# A nanobody against a Clp R domain

The surface this nanobody covers is a patchwork of helices and loops, where exposed hydrophobic side chains lie among several acids and lysines. It belongs to a Clp R domain-containing protein from Coprobacillaceae. All structures and binding effects described here are computed predictions rather than laboratory measurements.

Target sequence: MLTAFDEKAQKAIVIAESIAFDLGHSSVGSEHLLLSLLKIKDCPFSKILKTYHVDDEMIYEDVVRLFGEKDIQPFYMEYSEVVKKILEDAMSMSEAKKESKVSLNTLSIAMLLQKEV

Starting nanobody: DVQLQASGGGSVQAGGSLRLSCVASQNISDFFSMGWYRQVPGSQRERVALIFDKKINYAGSVEGRFTISRDNAKNSIYLQMNNLKPEDSAVYYCRASYFGVYWGQGTQVTVSS

This is the structural model for those sequences.
Amino acid sequence: MLTAFDEKAQKAIVIAESIAFDLGHSSVGSEHLLLSLLKIKDCPFSKILKTYHVDDEMIYEDVVRLFGEKDIQPFYMEYSEVVKKILEDAMSMSEAKKESKVSLNTLSIAMLLQKEV
Amino acid sequence: DVQLQASGGGSVQAGGSLRLSCVASQNISDFFSMGWYRQVPGSQRERVALIFDKKINYAGSVEGRFTISRDNAKNSIYLQMNNLKPEDSAVYYCRASYFGVYWGQGTQVTVSS
């Protein structure tokens, strides 16, 4: 699955997994993917959010407040249904645009089109 | 590819201190996170101390006794462990995130009563 994504998009997904792991979450959610995209400086998504004064530090604190954090890390990690949908939509959009691999831009747009935030 | 080398483990009496070091093979100033985890055989890994951007998180069981720090000039992070207890005995692992996830080889810490 990750091989369908270009290098920058793969890095965003891995960072999201890393954030979820560090917080002790067994599910990689759209909240973790949001944070990962905000950490990538060349990402169109992070540039858009900066124009609306959205700070990755504020989002991190909100994620901890809403979803908690644990000191005991999970044995297993899964993608949430929302994230699975985002990744599937990104692959469909990439194919329609005739990209050879799903780009970070396409992944970002798929996330923005997701109604659940 | 990032390589992490952890060191500084050993044996100490309860109430003692140890300082763990983790050296990265490249510049750490751009890393998204670095920190320390520990594990007792058969158990899940426990987050001990984590630097994520400007924020530092400690496990409740070590807060006030352990201090994480970083030295970008030496591409290193450290864990100062004071007032050690037998329950702190574990293998301690350095972890970093920078367009990938990297683990060091563990260093054993043993605290005897």

Residues are numbered sequentially along each chain, not by an antibody scheme. At the start, the binder's CDR1 and CDR3 loops meet the target helix running through K11, I15, S18 and D22. CDR2 reaches target K39, Y60 and E61, while the framework lies along the target loop from D71 to F75.

## Along the helix from K11 to D22

Problem: Would the binder be predicted to bind better or worse after I28V, F32W and F99E?

Solution: Better. In CDR1, W32 keeps the phenylalanine's contacts with target I15 and K39, and its larger ring also reaches I19. In CDR3, E99 gives up target I15 but adds a salt bridge to its contact with K11. Binder position 28 has no steady contact either way. Wider hydrophobic cover and charge pairing may both help, though no swap is tested alone. All three are carried forward.

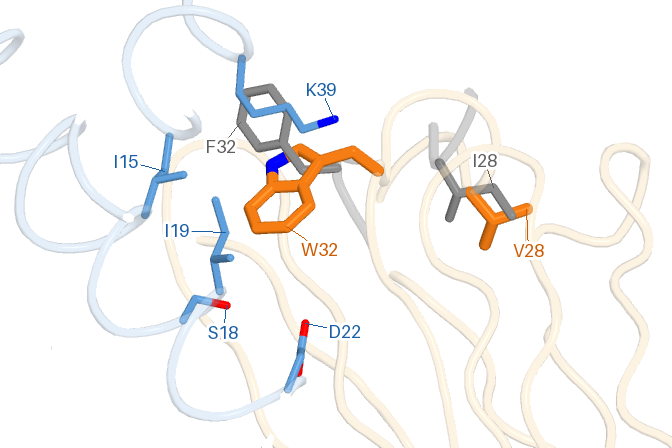
F32W and I28V, with target I15, I19 and K39 in view; old side chains are gray, new ones orange and target residues blue. Here and below, any dashes link polar atoms that lie close in one sampled model; the description keeps to bonds found in a majority of the models.

Problem: Would the G100D variant be expected to bind more weakly than the best design so far, or more strongly?

Solution: Probably neither; they are roughly equal. This CDR3 position only grazes target V14 as glycine or aspartate, so the added charge finds no partner. The binder keeps G100.

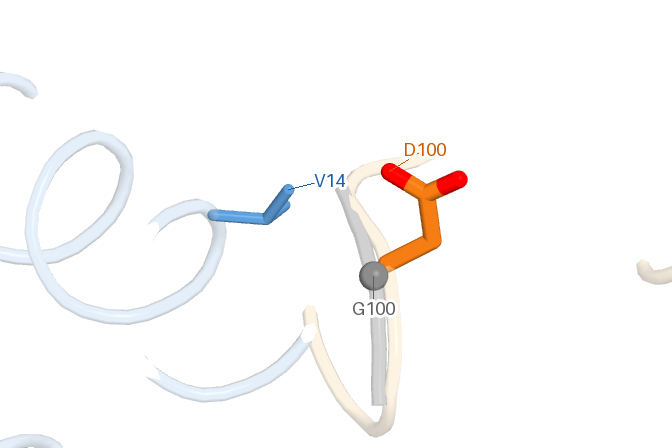
G100D beside target V14.

Problem: Describe the predicted binding consequence of R95K.

Solution: Improvement. This CDR3 lysine preserves the salt bridge to target D22 and a hydrogen bond to S18, while dropping arginine's contacts with F21 and the S18 backbone. Elsewhere, binder G60 gains a backbone hydrogen bond to target D71, binder D53 moves against target E57, and binder S97 loses its bond to target S18. The slimmer cation may let the interface settle more comfortably. K95 is kept.

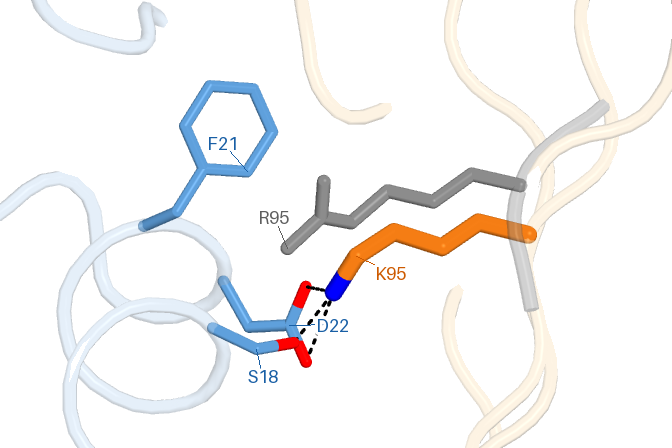
R95K with target S18, F21 and D22.

## Between the helices and the D71 loop

Problem: Estimate whether S33L with A59L improves, impairs or maintains binding.

Solution: The pair likely impairs it, by prediction. In CDR1, leucine cannot reproduce serine's hydrogen bond to target D22 and only brushes that acid. In CDR2, L59 rests against target D71 as alanine does, but binder E46 and R47 each lose a contact with that loop. Greasy bulk beside either aspartate could be responsible. Neither swap stays.

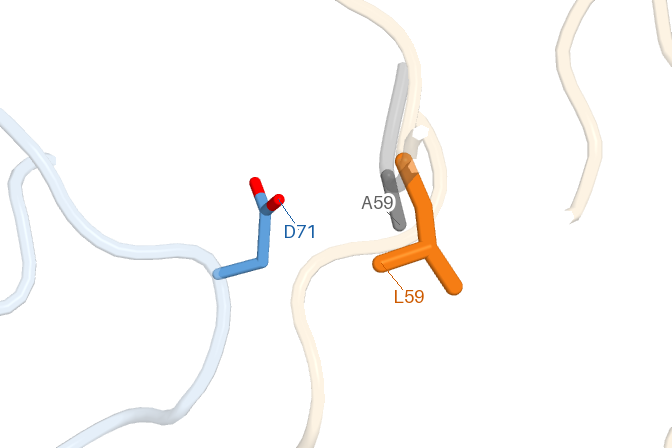
A59L next to target D71.

Problem: Which direction does the computed affinity move with F52V and S97M?

Solution: Upward. In CDR2, the smaller V52 retains target Y60 but no longer reaches I19 or K39. In CDR3, M97 lies against target S18, which serine only skims. Flexible methionine may fill spare room while valine relieves crowding, but their effects cannot be separated. Both join the best design so far.

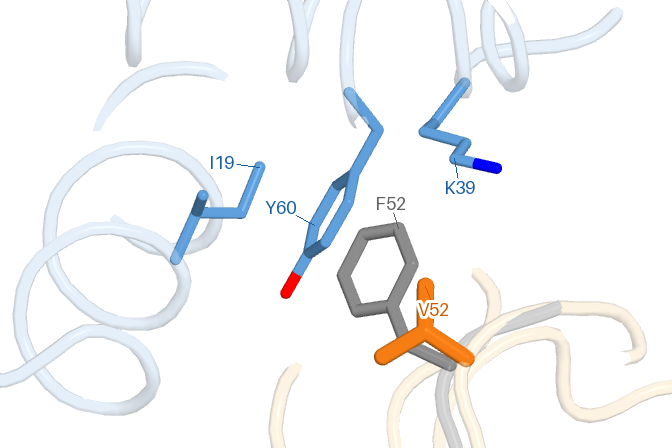
F52V with target I19, K39 and Y60.

Problem: Identify the impact of V101I on modelled binding strength.

Solution: Binding strength decreases. Both side chains at this CDR3 position touch target V14, I15 and S18, and binder M97 even gains a contact with target I19. The contacts do not explain the decline. The binder keeps V101.

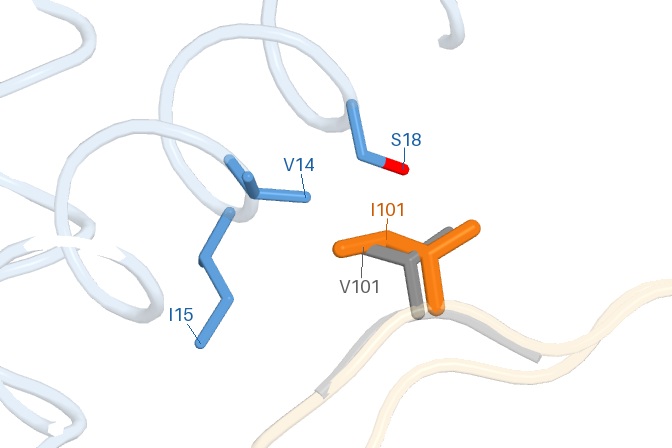
V101I with target V14, I15 and S18.

Problem: Would predicted binding be better or worse after A59V and K95G?

Solution: Far worse, apparently. The variant cannot be placed reliably on the target, so its contacts are unknown. Glycine removes the side chain that bonds to target S18 and D22, a plausible cause, although valine also adds bulk where alanine meets target D71. Both swaps are discarded.

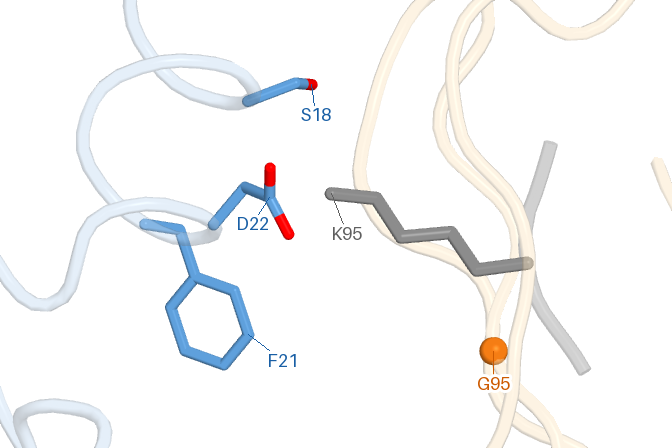
K95G with target S18, F21 and D22.

## CDR2 and CDR3 across the helical face

Problem: Would the variant with D53L, N57S and G100P be expected to bind more weakly than the best design so far, or more strongly?

Solution: Much more weakly, most likely. In CDR2, L53 forfeits the salt bridge to target K39 and sets a hydrocarbon against the acids D56 and E57, while S57 stays peripheral. In CDR3, P100 touches target K11, V14 and I15, but binder W32 and V101 both lose target I15. The missing charge pair or a stiffened loop could account for the drop. None is kept.

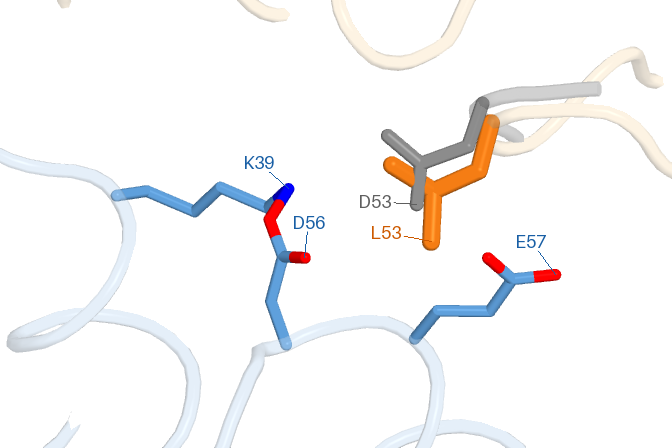
D53L among target K39, D56 and E57.

Problem: Describe the computed binding consequence of K55T, K95H and Y98N together.

Solution: Decline, and a steep one. No dependable bound arrangement emerges. The outgoing lysines form salt bridges, binder K55 to target E61 and binder K95 to target D22, whereas binder Y98 makes only glancing contact. Threonine and a mostly neutral histidine probably cannot replace those charges, though no single swap can be blamed. All three are dropped.

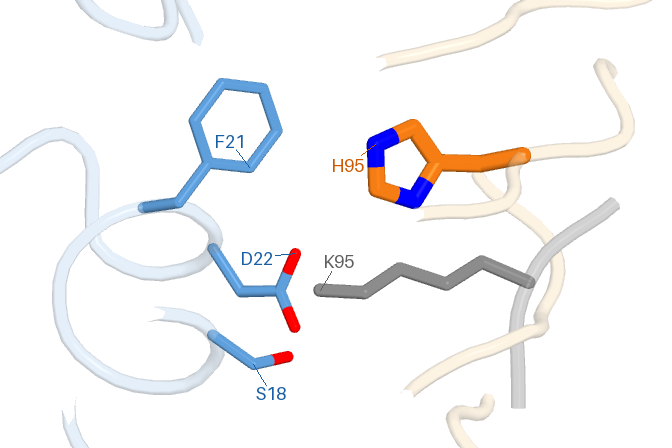
K95H with target S18, F21 and D22.

## Around target I19, D22 and K39

Problem: Estimate whether W32D with A59V improves, impairs or maintains modelled binding.

Solution: Likely impairs. Binder D32 still touches target K39 but abandons I15 and I19, hydrophobic residues that a broad ring should suit better than a short acid. Binder V59 remains against target D71, although binder E46 loses its contact there, and binder M97 shifts from target S18 to I19. Neither swap is retained.

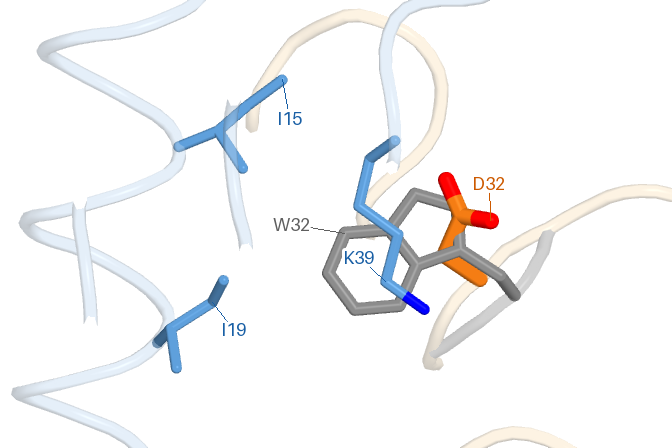
W32D with target I15, I19 and K39.

Problem: Which way does predicted affinity move with S33Y?

Solution: Downward. In the best design so far, S33 only brushes target D22, whereas tyrosine presses against it and forms a hydrogen bond. However, binder Y37 loses target F21, and binder L50 loses target D22. The ring seems to win its own contacts by displacing its neighbors. The binder keeps S33.

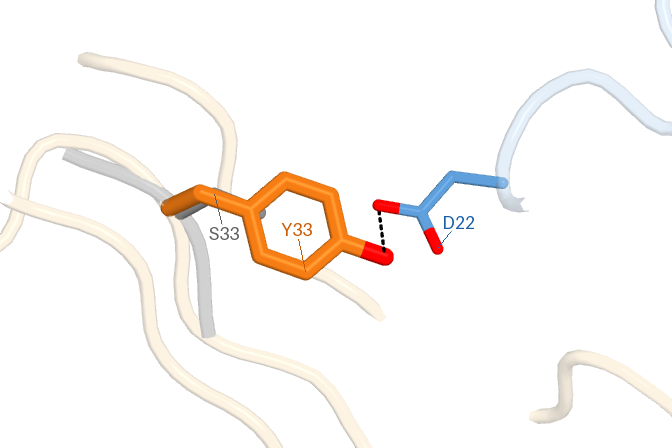
S33Y beside target D22.

Problem: Identify the expected impact of D53K and M97Y on binding strength.

Solution: Binding strength decreases sharply. Reversing the charge at binder position 53 trades the salt bridge with target K39 for one with D56. Binder Y97 meets target I19 instead of S18, and binder W32 slips off target I15. A cation near target K39, an oversized ring against the helix, or both may outweigh the new pairing. Neither swap is kept.

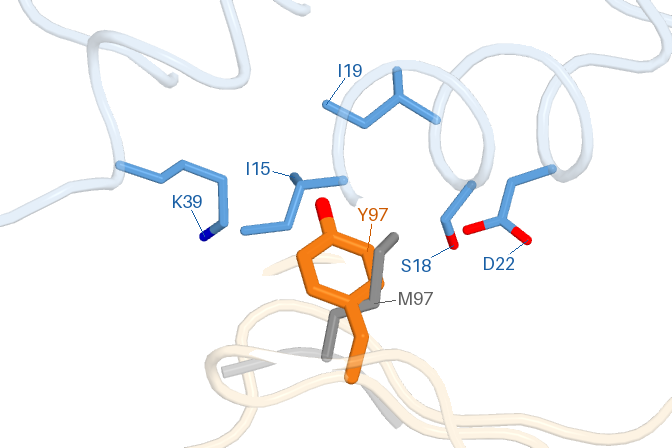
M97Y with target I15, S18, I19, D22 and K39.

## The Y60 helix and its neighbor

Problem: Would the binder be predicted to bind better or worse after K55R?

Solution: Neither; it should be similar. This CDR2 arginine preserves the salt bridge with target E61, adds one with E69, and leans on Y60 and V64. The extra contacts bring no clear computed benefit, suggesting that either cation serves. The binder keeps K55.

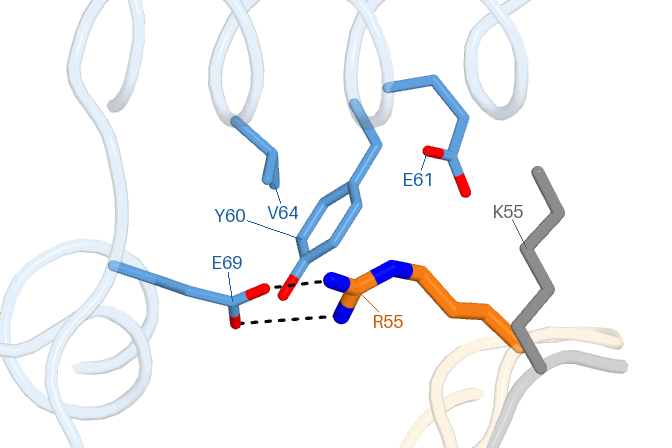
K55R with target Y60, E61, V64 and E69.

Problem: Would the variant with S33W, M97A and V101L be expected to bind more weakly than the best design so far, or more strongly?

Solution: Far more weakly, most likely. Binder W33 reaches target I19 and Y60 and hydrogen-bonds to D22, but framework Y37 loses target F21 and Q73. In CDR3, A97 lets go of target S18, and L101 of target I15. Crowding at binder position 33 would echo S33Y, though thinner CDR3 contact may also matter. All three are set aside.

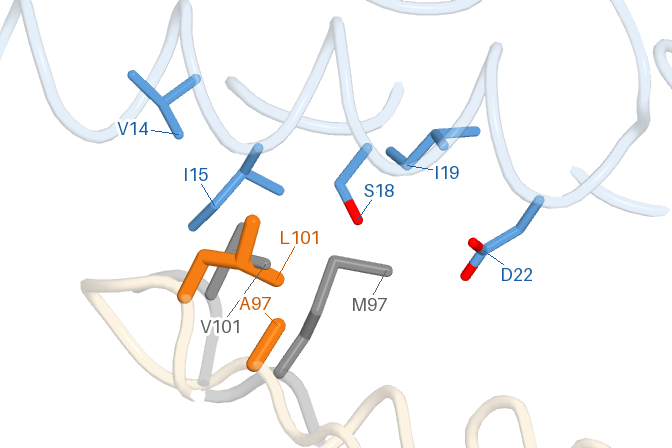
V101L and M97A with target V14, I15, S18, I19 and D22.

Problem: Give the predicted binding consequence of D53Y.

Solution: None. Tyrosine replaces the salt bridge with hydrogen bonds to target K39 and D56, and its ring also lies against E57 and Y60. It removes a negative charge from an acidic neighborhood, but binder W32 loses target I15 and binder K55 sits less closely on target E61. Gains and losses may cancel. The binder keeps D53.

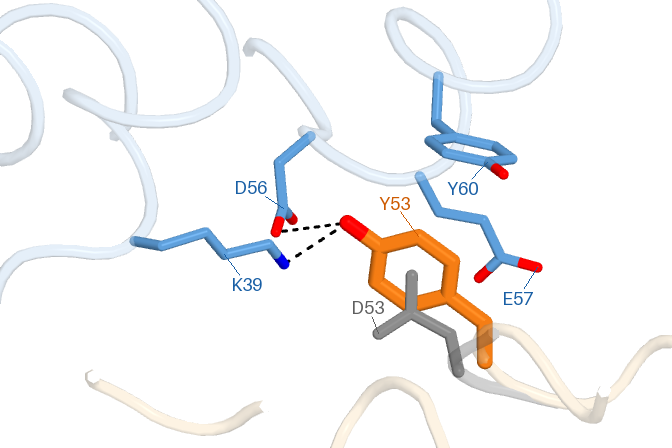
D53Y among target K39, D56, E57 and Y60.

## From the D71 loop to S18

Problem: Estimate whether Y58G with A59Y improves, impairs or maintains computed binding.

Solution: Likely impairs. In CDR2, position 58 has no lasting target contact before or after, while Y59 loses alanine's contact with target D71. Binder E46 also leaves that aspartate. Tyrosine may be too large for the alanine's place, or glycine may loosen the strand. Both swaps are dropped.

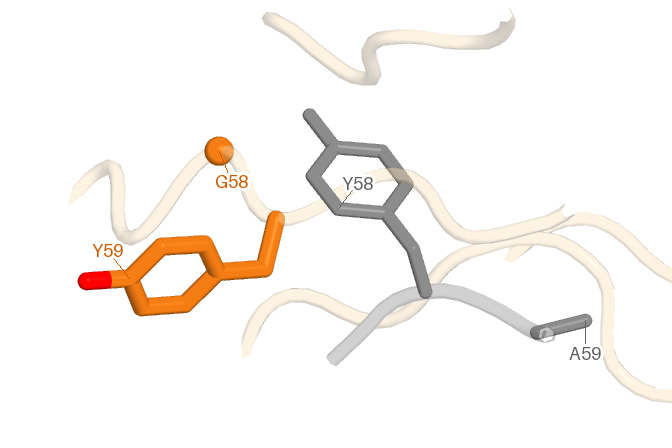
A59Y and Y58G, with the old binder laid onto the new pose and no target residue near enough to draw.

Problem: Which direction does modelled affinity move with N57Y, Y58L and Y98H?

Solution: Nowhere; it stays about level. Binder Y57 settles against target Y60 and V64, whereas asparagine only skims E69 and D71. Binder L58 makes no steady contact, and H98 remains marginal. Binder E99 picks up target I40 and the K41 backbone, but binder K55 loses its salt bridge to target E61, perhaps offsetting the gains. None is carried forward.

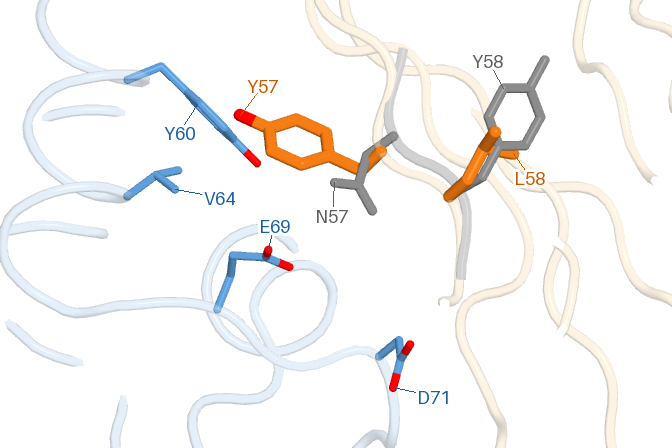
N57Y and Y58L with target Y60, V64, E69 and D71.

Problem: Identify the impact of K95R on predicted binding strength.

Solution: Binding strength decreases greatly. Arginine keeps the salt bridge to target D22 and regains F21, but hydrogen-bonds to the backbone of S18 in place of its side chain. The direction agrees with the earlier R95K result. Since both residues are positive, shape is the likelier distinction, though the contacts do not explain the size of the drop. The binder keeps K95.

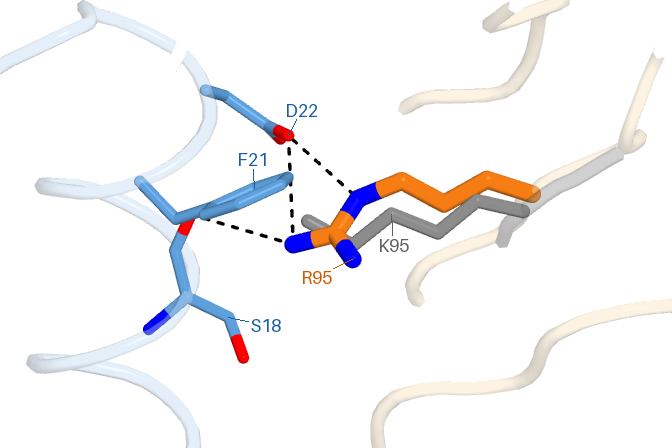
K95R with target S18, F21 and D22.

## The interface as a whole

The best design overall carries I28V, F32W, F52V, R95K, S97M and F99E. It is predicted to bind far better than the starting nanobody, and its interface is modelled with confidence.

Final sequence: DVQLQASGGGSVQAGGSLRLSCVASQNVSDFWSMGWYRQVPGSQRERVALIVDKKINYAGSVEGRFTISRDNAKNSIYLQMNNLKPEDSAVYYCKAMYEGVYWGQGTQVTVSS

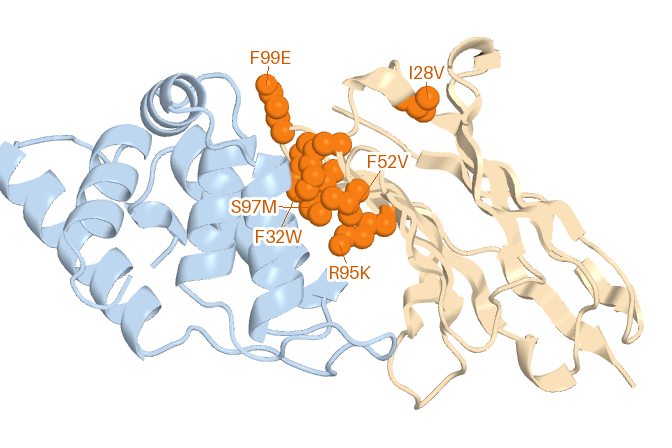
The whole final complex, with the target pale blue, the binder pale orange and side chains that differ from the start as orange spheres.

The predictions favor lysine at binder position 95, facing target S18 and D22. It is the only retained swap tested alone, and it beats arginine in both directions. Around it, they favor a broad aromatic at binder 32 over target I15 and I19, and valine at 101. Methionine at 97 and valine at 52 are supported as a pair, and glutamate at 99 only as part of a group.

In CDR2, the favored designs offer target K39 a polar partner, either aspartate or tyrosine at binder 53. Lysine and arginine serve about equally at binder 55, opposite target E61. Framework Y37, Q44 through R47 and W103 cover target F21 and the loop from D71 to F75, although no swap tests them.

The predictions argue against bulk at binder 33 and against replacing K95. Less directly, because the swaps come in groups, they also disfavor enlarging A59, an acid at 32, and leucine or lysine at 53. Extra contacts alone are a poor guide on this surface, where a larger side chain often gains them while its neighbors lose theirs.